# Nanobody edits against a Rubripirellula methyltransferase

The target is a ubiquinone/menaquinone biosynthesis methyltransferase from Rubripirellula.

Target sequence: MVGVNGYDRIARFYRVMEWAAFGPHLNRSRVAILSDLPAVSRVLVLGDGDGRLLQRLCLEHPDATIVSVDQSPKMLELQRRRVKAIGGEDRAEWIQCDAIDFSPEPGRFDLLVTAYFLDCFTESQLETNLTKWLAGVRDGGCWYVVEFTRPASKLQRVVADPILWMMHAFFRWQTGLPNRSLVDLNPILGRLPIRMVKRQTRFCGMMTSRIYAKMPLTSSP

Starting nanobody, numbered sequentially along the chain: QVQLQESGGGLVQAGESLRLSCAASGGTLSIYAMGWFRQAPGKEREFVASIDWSDGSTYAMDFVKGRFTISRDNSKNTLYLQMNSLKPEDTAVYYCAALWVGLPPDSERVYWYWGQGTQVTVSS

Modelled complex:
């Protein structure tokens, strides 16, 4: 993992590169189906970066309390500033923590948010940690996911596959993740107690926003 | 955000019929299933019936099969519960509720939205 100071430098540089490569589409996908969420009360956000999604959550859900987890103190400061600008700071708690080390209390939240976050991890890390993070979501709660995805259309793949490969190679170099191709989330997601409620794709199928419902487990004491 | 408002409750005699309505507004209703619960005095709330808003498929508990029919009107965004052959034990407050499509409709804890309830009283 990149150190705390390394995340701060990468975050500023990454935002410039993000706009240059994708324009407004990355942010549009970040918030694309946020309005389709139910009236949530307790929200956990992992790795929002500079707080663009966090600020929008505060605006659309004025009665929600939010716990935001991020490893970078610079990102947490940006998040605080964005939320303060809209008067939401009293409803939010910021935790400086590597998400791999964060264990939410079971069932504490009715919404988990991960936007452009899961690509930071290997398949093995996701298999271990997604179960832990989702345990923090109550039965019938939801998970809002925004990720880069490989398009289903063959024509779109001709353009998308080189871009996705280069993007992940750069990201792996910046974060120190193991050298590998794009993680296929479908097998991992298929083993979780979730059901997809809504999906929207953008940017030729390369960006996907999803809402999952947390399925109740069988009755257990 | 989805808002639910029940109507149509009242006092009826055993053997009579009553139709409850639930007006739904707000949100994207197509991703929800809708249902009816009831709560008799001194008892826990119990599931009665549900309908998937998108395809109209229904699920109902055995104790009401043949007597209660759940339906919808998409043009009015209204859920109905037609209650026939009413018995005194059907006396309860009836609640309209909404949950994500695909979750178990008989599990009260997974519902996101609830109406305020409408009283149905069945006299002997």
């Amino acid at each position: 993992m990149v150190g705390v100071n390394g995340y701060d430098r990468i975050a500023r540089f990454y935002r410039v590169m993000e706009w240059a490569a994708f324009g407004p589409h990355l942010n549009r996908s970040r918030v694309a189906i946020l309005s389709d969420l139910p009236a949530v009360s307790r929200v956990l956000v992992l790795g929002d970066g500079d707080g663009r999604l966090l600020q929008r959550l505060c605006l659309e859900h004025p009665d929600a309390t939010i716990v935001s987890v991020d490893q970078s103190p610079k990102m947490l400061e940006l998040q605080r500033r964005r939320v303060k600008a809209i008067g939401g700071e009293d409803r939010a708690e910021w935790i400086q923590c590597d998400a791999i080390d964060f264990s939410p209390e079971p069932g504490r939240f009715d919404l988990l948010v991960t936007a452009y976050f899961l690509d930071c991890f290997t398949e093995s890390q996701l298999e271990t940690n997604l179960t832990k993070w989702l345990a923090g979501v109550r039965d019938g709660g939801c998970w809002y996911v925004v990720e880069f995805t490989r398009p289903a259309s063959k024509l779109q793949r001709v353009v998308a596959d080189p871009i996705l490969w280069m993007m992940h190679a750069f990201f792996r170099w910046q974060t120190g993740l193991p050298n590998r191709s794009l993680v296929d989330l479908n097998p991992i997601l298929g083993r979780l107690p979730i059901r997809m409620v809504k999906r929207q794709t953008r940017f030729c199928g390369m960006m996907t926003s999803r809402i999952y419902a947390k399925m109740p487990l069988t009755s257990s004491p | 955000q989805v808002q639910l408002q029940e109507s149509g409750g009242g006092l009826v005699q055993a053997g009579e019929s009553l139709r409850l309505s639930c007006a739904a507004s707000g949100g994207t209703l197509s991703i929800y299933a809708m249902g009816w619960f009831r709560q008799a005095p001194g008892k826990e709330r119990e599931f009665v019936a549900s309908i998937d808003w998108s395809d109209g498929s229904t699920y109902a508990m055995d104790f009401v099969k043949g007597r209660f029919t759940i339906s919808r009107d998409n043009s009015k965004n209204t859920l109905y519960l037609q209650m026939n052959s009413l018995k005194p034990e059907d006396t309860a407050v009836y609640y309209c509720a909404a949950l994500w499509v695909g979750l178990p409709p008989d599990s009260e804890r997974v519902y996101w939205y609830w109406g305020q309830g409408t009283q149905v009283t069945v006299s002997s």

All structures and effects on binding reported here come from computation, and none has been measured in an experiment.

(1) The first mutant carries G102V in the nanobody's CDR3 loop, where the glycine only grazes target R195 and M215. The edit is predicted to destabilize the complex, and the starting sequence remains the working design. V102 rests against R195 and hydrogen-bonds to it through the backbone, while its neighbor V101 gives up a similar bond and reaches target V197 and A213. Nanobody W100 gains a bond to the backbone of target G140, but I31 and L103 lose contact with V197 and A213, respectively. This mix of gains and losses does not clearly explain the result.

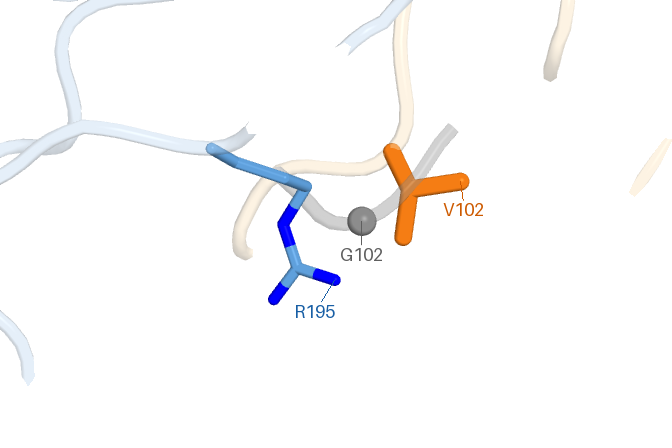
G102V beside target R195, with the old side chain in gray, the new one in orange and the target in blue. Each close-up shows one of several predicted models, with close polar atoms joined by dashes; a bond that most other predictions lack is treated as absent in the text.

(2) G102S+R109W changes two CDR3 residues: the same glycine, and an arginine whose backbone hydrogen-bonds to target R138. Predicted binding is much weaker, and neither edit is kept. S102 forms hydrogen bonds with R195, while W109 retains the backbone bond and lies against target D139, G140, M215 and P216. However, the nanobody settles in a different position, with I31 leaving target V197 and W100 leaving A213. Accommodating the bulky indole may pull the loop away from this hydrophobic patch, although the two edits cannot be judged separately.

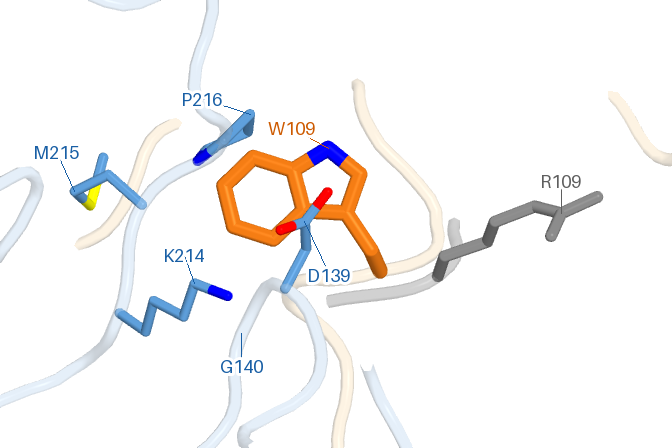
R109W with target D139, G140, K214, M215 and P216.

(3) V101R+S107D places two charged residues in CDR3. V101 hydrogen-bonds to target R195 through its backbone, and S107 has no lasting contact with the target. The modelled interaction gets stronger, and this mutant becomes the working design. R101 preserves the backbone bond and D107 just brushes target P216, while nanobody V110 and W112 lose contact with D139 and G140, respectively. Neither new charge forms a salt bridge with the target, so the contacts do not account for the gain. The edits may influence the shape of the loop, but neither can be credited alone.

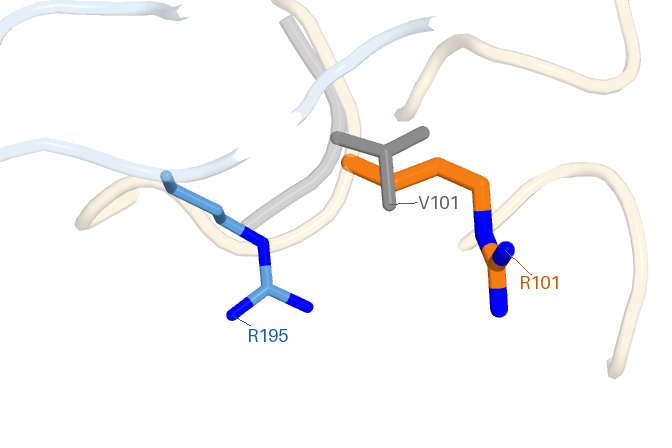
V101R next to target R195.

(4) L103I+P104R alters adjacent CDR3 residues, of which the leucine lies against target A213 and M215 and the proline against P216. The mutant is a poorer predicted binder and is set aside. The nanobody moves on the target, bringing I103 to D139, G140 and P216, and R104 to the terminal P221. Nanobody R109 loses its backbone bond to R138, and Q1 comes away from A39. Exchanging a rigid proline for a flexible arginine, next to a new β-branched residue, could reshape the loop, though the share of each edit is unknown.

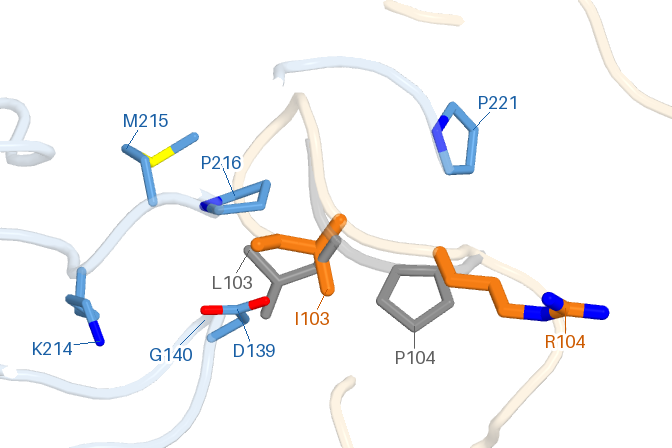
L103I+P104R with target D139, G140, K214, M215, P216 and P221, the old binder superimposed on the new pose.

(5) G102L puts a larger aliphatic side chain at the CDR3 glycine that lightly touches target R195 and M215. By the model, this mutant is less likely to bind, so the glycine stays. L102 leans on R195, but nanobody R101 no longer hydrogen-bonds to that residue and R109 loses contact with target D139. Leucine may be too long to sit here without disturbing the rest of the loop.

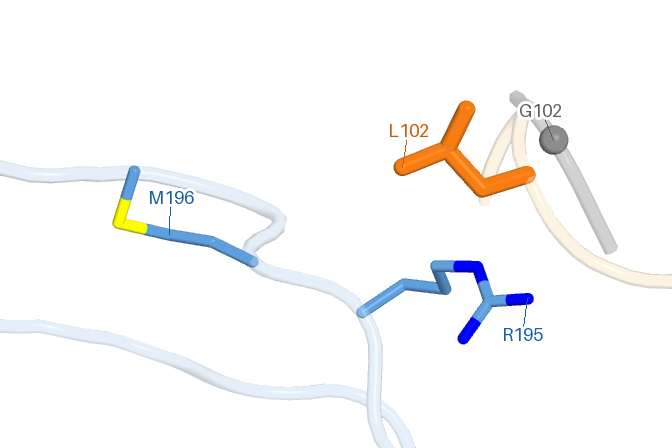
G102L near target R195 and M196.

(6) W100L+G102R combines another replacement of that glycine with a smaller residue at CDR3 position 100. In the working design, W100 spans target P38, C142, V197, I211 and A213. Predicted binding is far weaker, and the mutant is discarded. The model finds no reliable placement for the nanobody, so no new contacts can be assigned. Leucine probably covers this broad nonpolar surface less well than tryptophan, and R102 would bring a positive charge close to target R195. Either effect, or both, could be responsible.

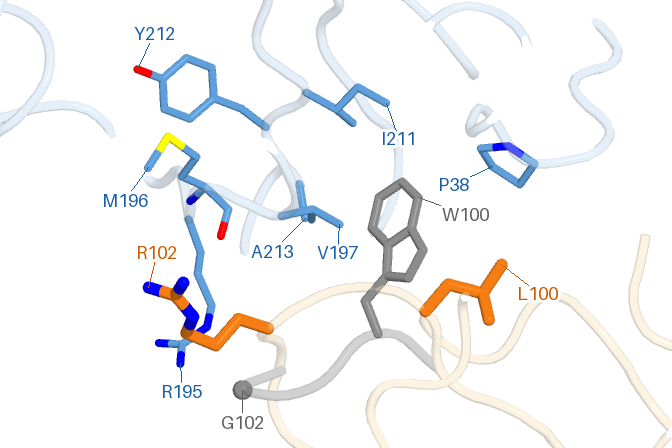
W100L+G102R superimposed on the earlier design's pose, with target P38, R195, M196, V197, I211, Y212 and A213.

(7) G102E+V110D introduces two acidic residues into CDR3, one at the glycine near target R195 and one at a valine that sits against target G140 and P216. The pair is predicted to destabilize the complex severely and is not carried forward. Again, the nanobody cannot be placed with confidence. Glutamate might in principle pair with R195, but D110 would put a carboxylate against an uncharged surface and close to the acidic target D139. That mismatch is a plausible cause, although V110D is not tested alone.

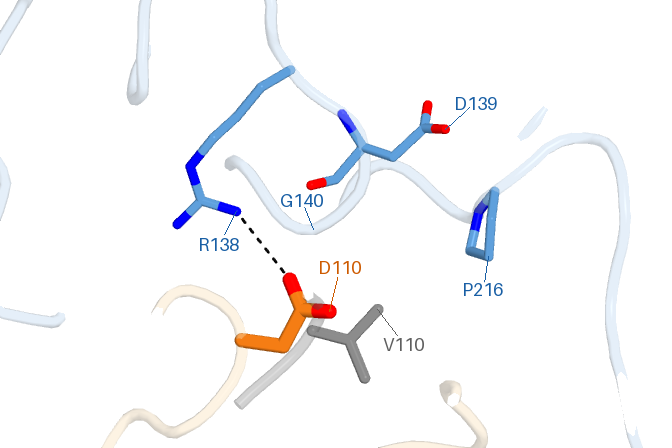
V110D with target R138, D139, G140 and P216.

(8) Y113E replaces a tyrosine at the end of CDR3 that, in the working design, makes only slight contact with target P38 and A39. The modelled interaction gets weaker, and the tyrosine is retained. E113 has no persistent contact with the target, and the adjacent W112 loses its hold on target V40 and G141. Framework residue Q1 picks up contact with P38 and hydrogen bonds to target H61 and the backbone of E60, evidently without making up the difference. The aromatic ring may matter partly because it helps position W112.

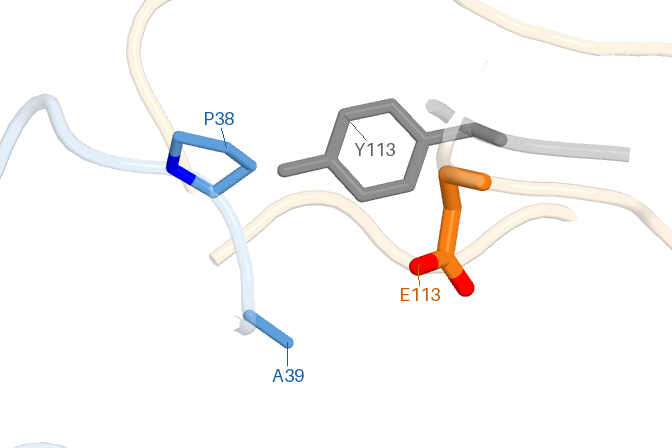
Y113E beside target P38 and A39.

(9) W112F keeps an aromatic residue at this CDR3 position but reduces its size. The tryptophan nestles among target P38, V40, R138, G141 and C142. The mutant is a much poorer predicted binder, so W112 stays. Of those residues, F112 reaches only P38. The likely reason is that a single ring cannot bridge the target loop around P38 and the strand around G141 as the indole does. Phenylalanine also lacks the ring NH that lets tryptophan donate a hydrogen bond. Because this is a single edit, it gives direct evidence for the importance of W112 in the model.

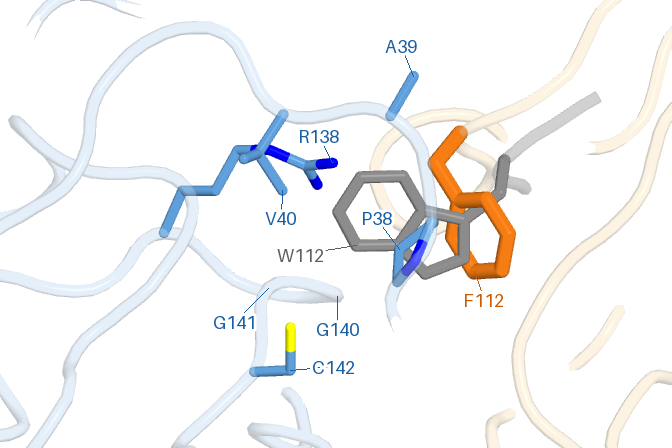
W112F with target P38, A39, V40, R138, G140, G141 and C142.

(10) I31L changes a CDR1 residue that rests on target V197. It is predicted to stabilize the complex and joins V101R+S107D in the working design. L31 keeps the contact with V197 and extends to target D36 and K198, while in CDR3, V110 takes over from R109 in touching D139. Leucine has the same volume as isoleucine but branches one carbon farther from the backbone. That shape probably lets it fit better between the target helix bearing D36 and the strand bearing V197 and K198.

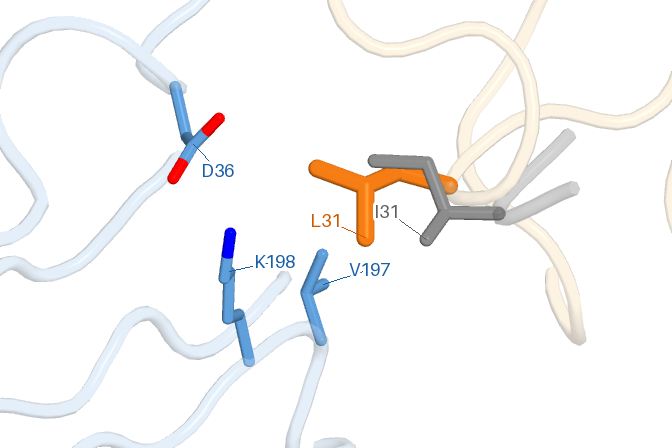
I31L with target D36, V197 and K198.

(11) Y32R edits the next CDR1 residue, a tyrosine in marginal contact with target D36 and P38. By the model, the mutant is far less likely to bind, and it is dropped. R32 only skims D36, L37 and P38, forming no salt bridge with the aspartate. Nanobody T28 loses its hydrogen bond to D36, and the backbone bond to target R195 passes from R101 to G102. These modest changes do not explain so large an effect. The tyrosine ring may support the binding loops in a way that a flexible, charged side chain cannot.

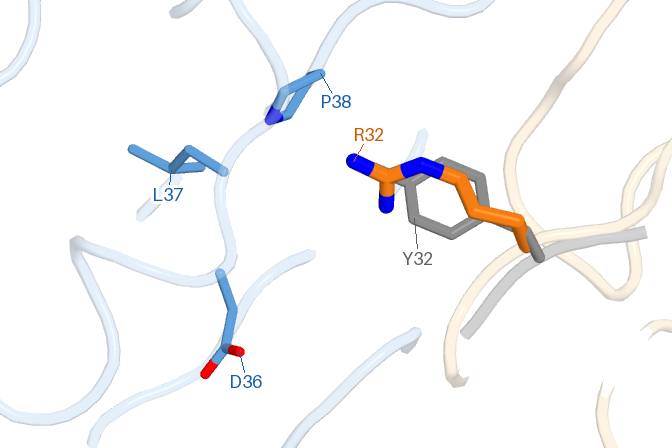
Y32R near target D36, L37 and P38.

(12) L31F enlarges the CDR1 leucine that contacts target D36, V197 and K198. Predicted binding is weaker, and the working design keeps leucine. F31 touches the same target residues, so its added bulk brings no new partner, and the hydrogen bond from nanobody T28 to D36 disappears. Together with the isoleucine comparison, this suggests that position 31 is sensitive to shape, with a flat, rigid ring fitting less comfortably than leucine.

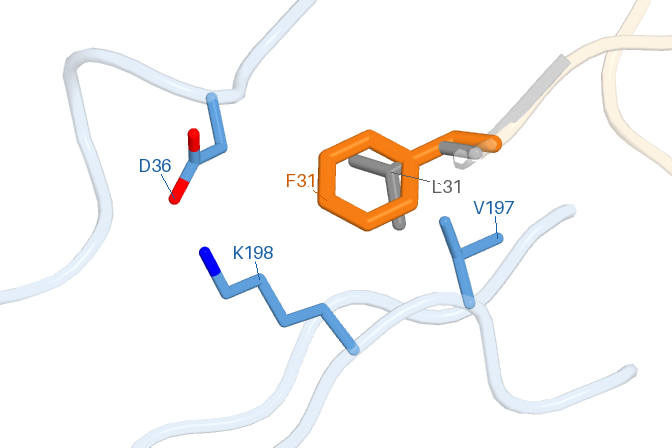
L31F with target D36, V197 and K198.

(13) G102V is now made in a working design that carries I31L+V101R+S107D. As before, the CDR3 glycine has only glancing contact with target R195 and M215. The mutant is a better predicted binder and becomes the working design. V102 lies against R195, and nanobody R101 loses its backbone bond to that residue. The same edit weakened predicted binding in mutant 1, where the contacts of residues 31 and 103 with V197 and A213 were lost; here they survive. A compact nonpolar side chain therefore seems useful only when the surrounding residues accommodate it. Which earlier edit makes the difference is unresolved.

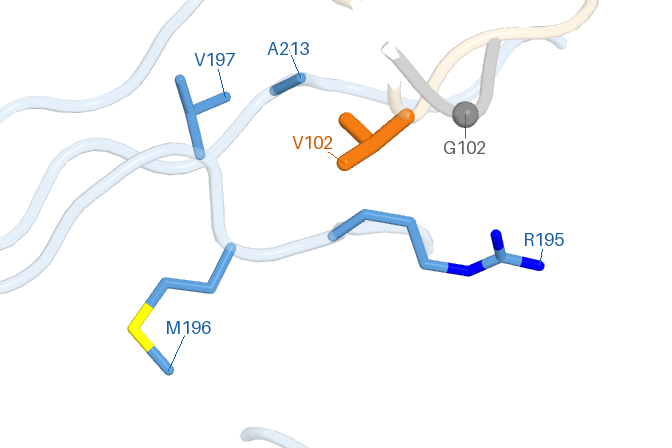
G102V with target R195, M196, V197 and A213.

(14) D106G removes a CDR3 side chain that has no consistent contact with the target. Predicted binding is essentially unchanged, and the working design keeps D106. G106 also stays clear of the target, and the only new contact is between nanobody W100 and target I211. Position 106 probably faces solvent, where losing a charge has little effect on the interface.

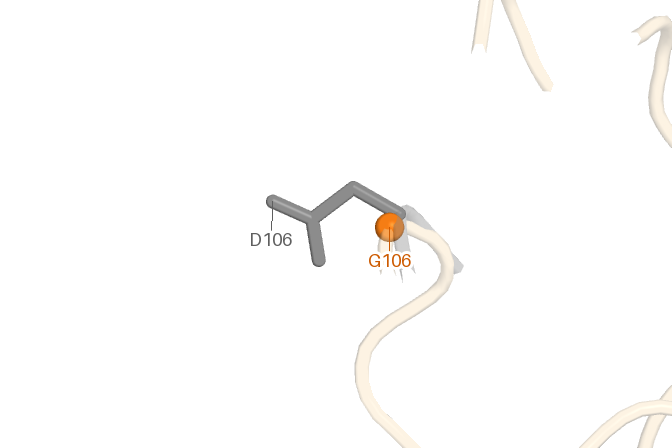
D106G, with no target residue near enough to be drawn.

(15) T28N+L103G pairs edits in CDR1 and CDR3. T28 hydrogen-bonds to target D36, and L103 lies against target G140, A213 and M215. The modelled interaction is about as strong as before, and the edits are not adopted. N28 merely brushes D36 and K198, G103 retains only a trace of contact with M215, and nanobody W112 loses its bond to the backbone of G140. The contacts do not explain why these losses cost so little. Added loop flexibility may compensate, or the two edits may offset each other.

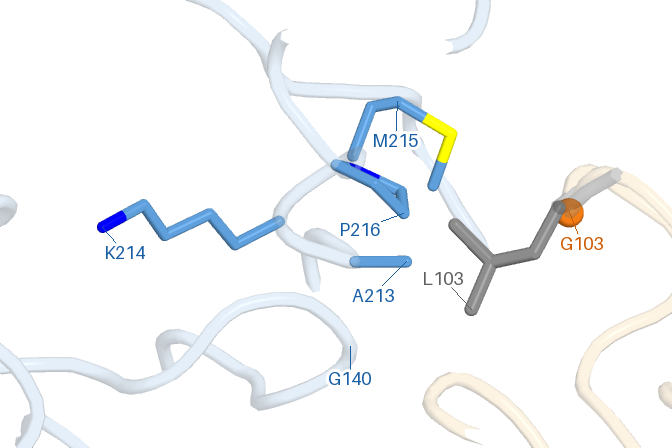
L103G with target G140, A213, K214, M215 and P216.

(16) T28N alone replaces the CDR1 threonine that hydrogen-bonds to target D36. It is predicted to leave the stability of the complex about the same, so T28 remains. N28 again makes only light contact with D36 and K198. The threonine's bond thus appears dispensable, perhaps because water can replace it at the edge of the interface, and its loss is unlikely to explain mutants 11 and 12. Comparison with mutant 15 also suggests that L103G is close to neutral, at least alongside N28.

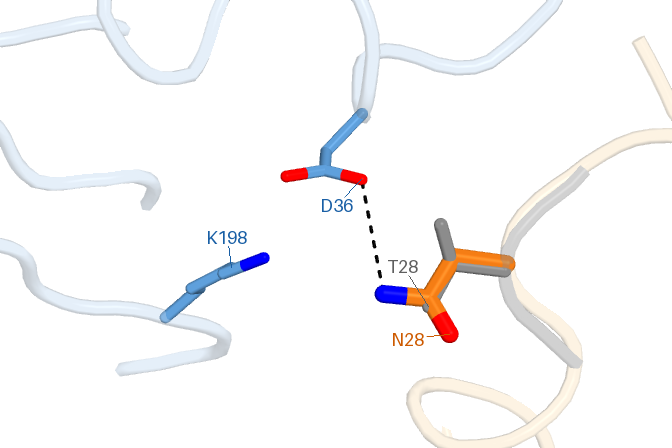
T28N beside target D36 and K198.

The best design overall is mutant 13, which carries I31L+V101R+G102V+S107D. Its predicted binding is much stronger than that of the starting nanobody, and its interface is modelled with confidence.

Final sequence: QVQLQESGGGLVQAGESLRLSCAASGGTLSLYAMGWFRQAPGKEREFVASIDWSDGSTYAMDFVKGRFTISRDNSKNTLYLQMNSLKPEDTAVYYCAALWRVLPPDDERVYWYWGQGTQVTVSS

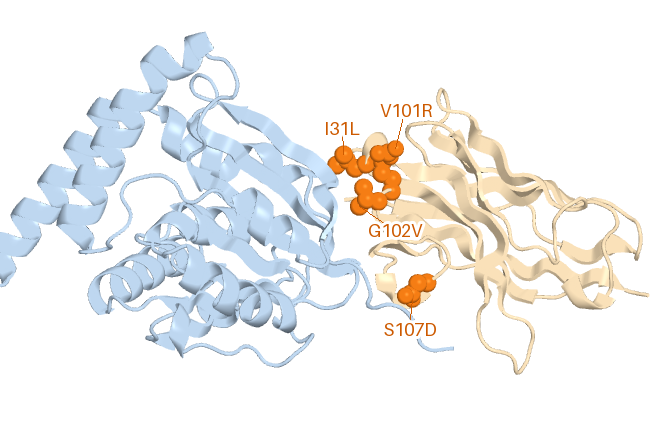
The whole final complex, with the target in pale blue, the nanobody in pale orange and side chains that differ from the start as orange spheres.

The predictions favor a binder that covers this target site mainly with well-fitted aromatic and aliphatic side chains. The clearest requirement is tryptophan at nanobody position 112, bridging target P38–V40 and G140–C142. Leucine is preferred to isoleucine or phenylalanine at 31, against target D36, V197 and K198. Tyrosines are favored over the charged residues tried at 32 and 113, near target P38. W100, over target P38, V197 and A213, also appears worth keeping, as do P104 and V110 against P216 and R109 beside R138, although these were changed only in pairs.

Valine at 102 suits target R195 once I31L+V101R+S107D is present, and V101R+S107D is supported only as a pair. Positions 28 and 106, and probably 103, tolerate the replacements tried. The model argues against shrinking the tryptophans, placing long side chains at 102, putting charges where aromatic or nonpolar residues meet the target, and making CDR3 edits that displace the nanobody, even when they add contacts.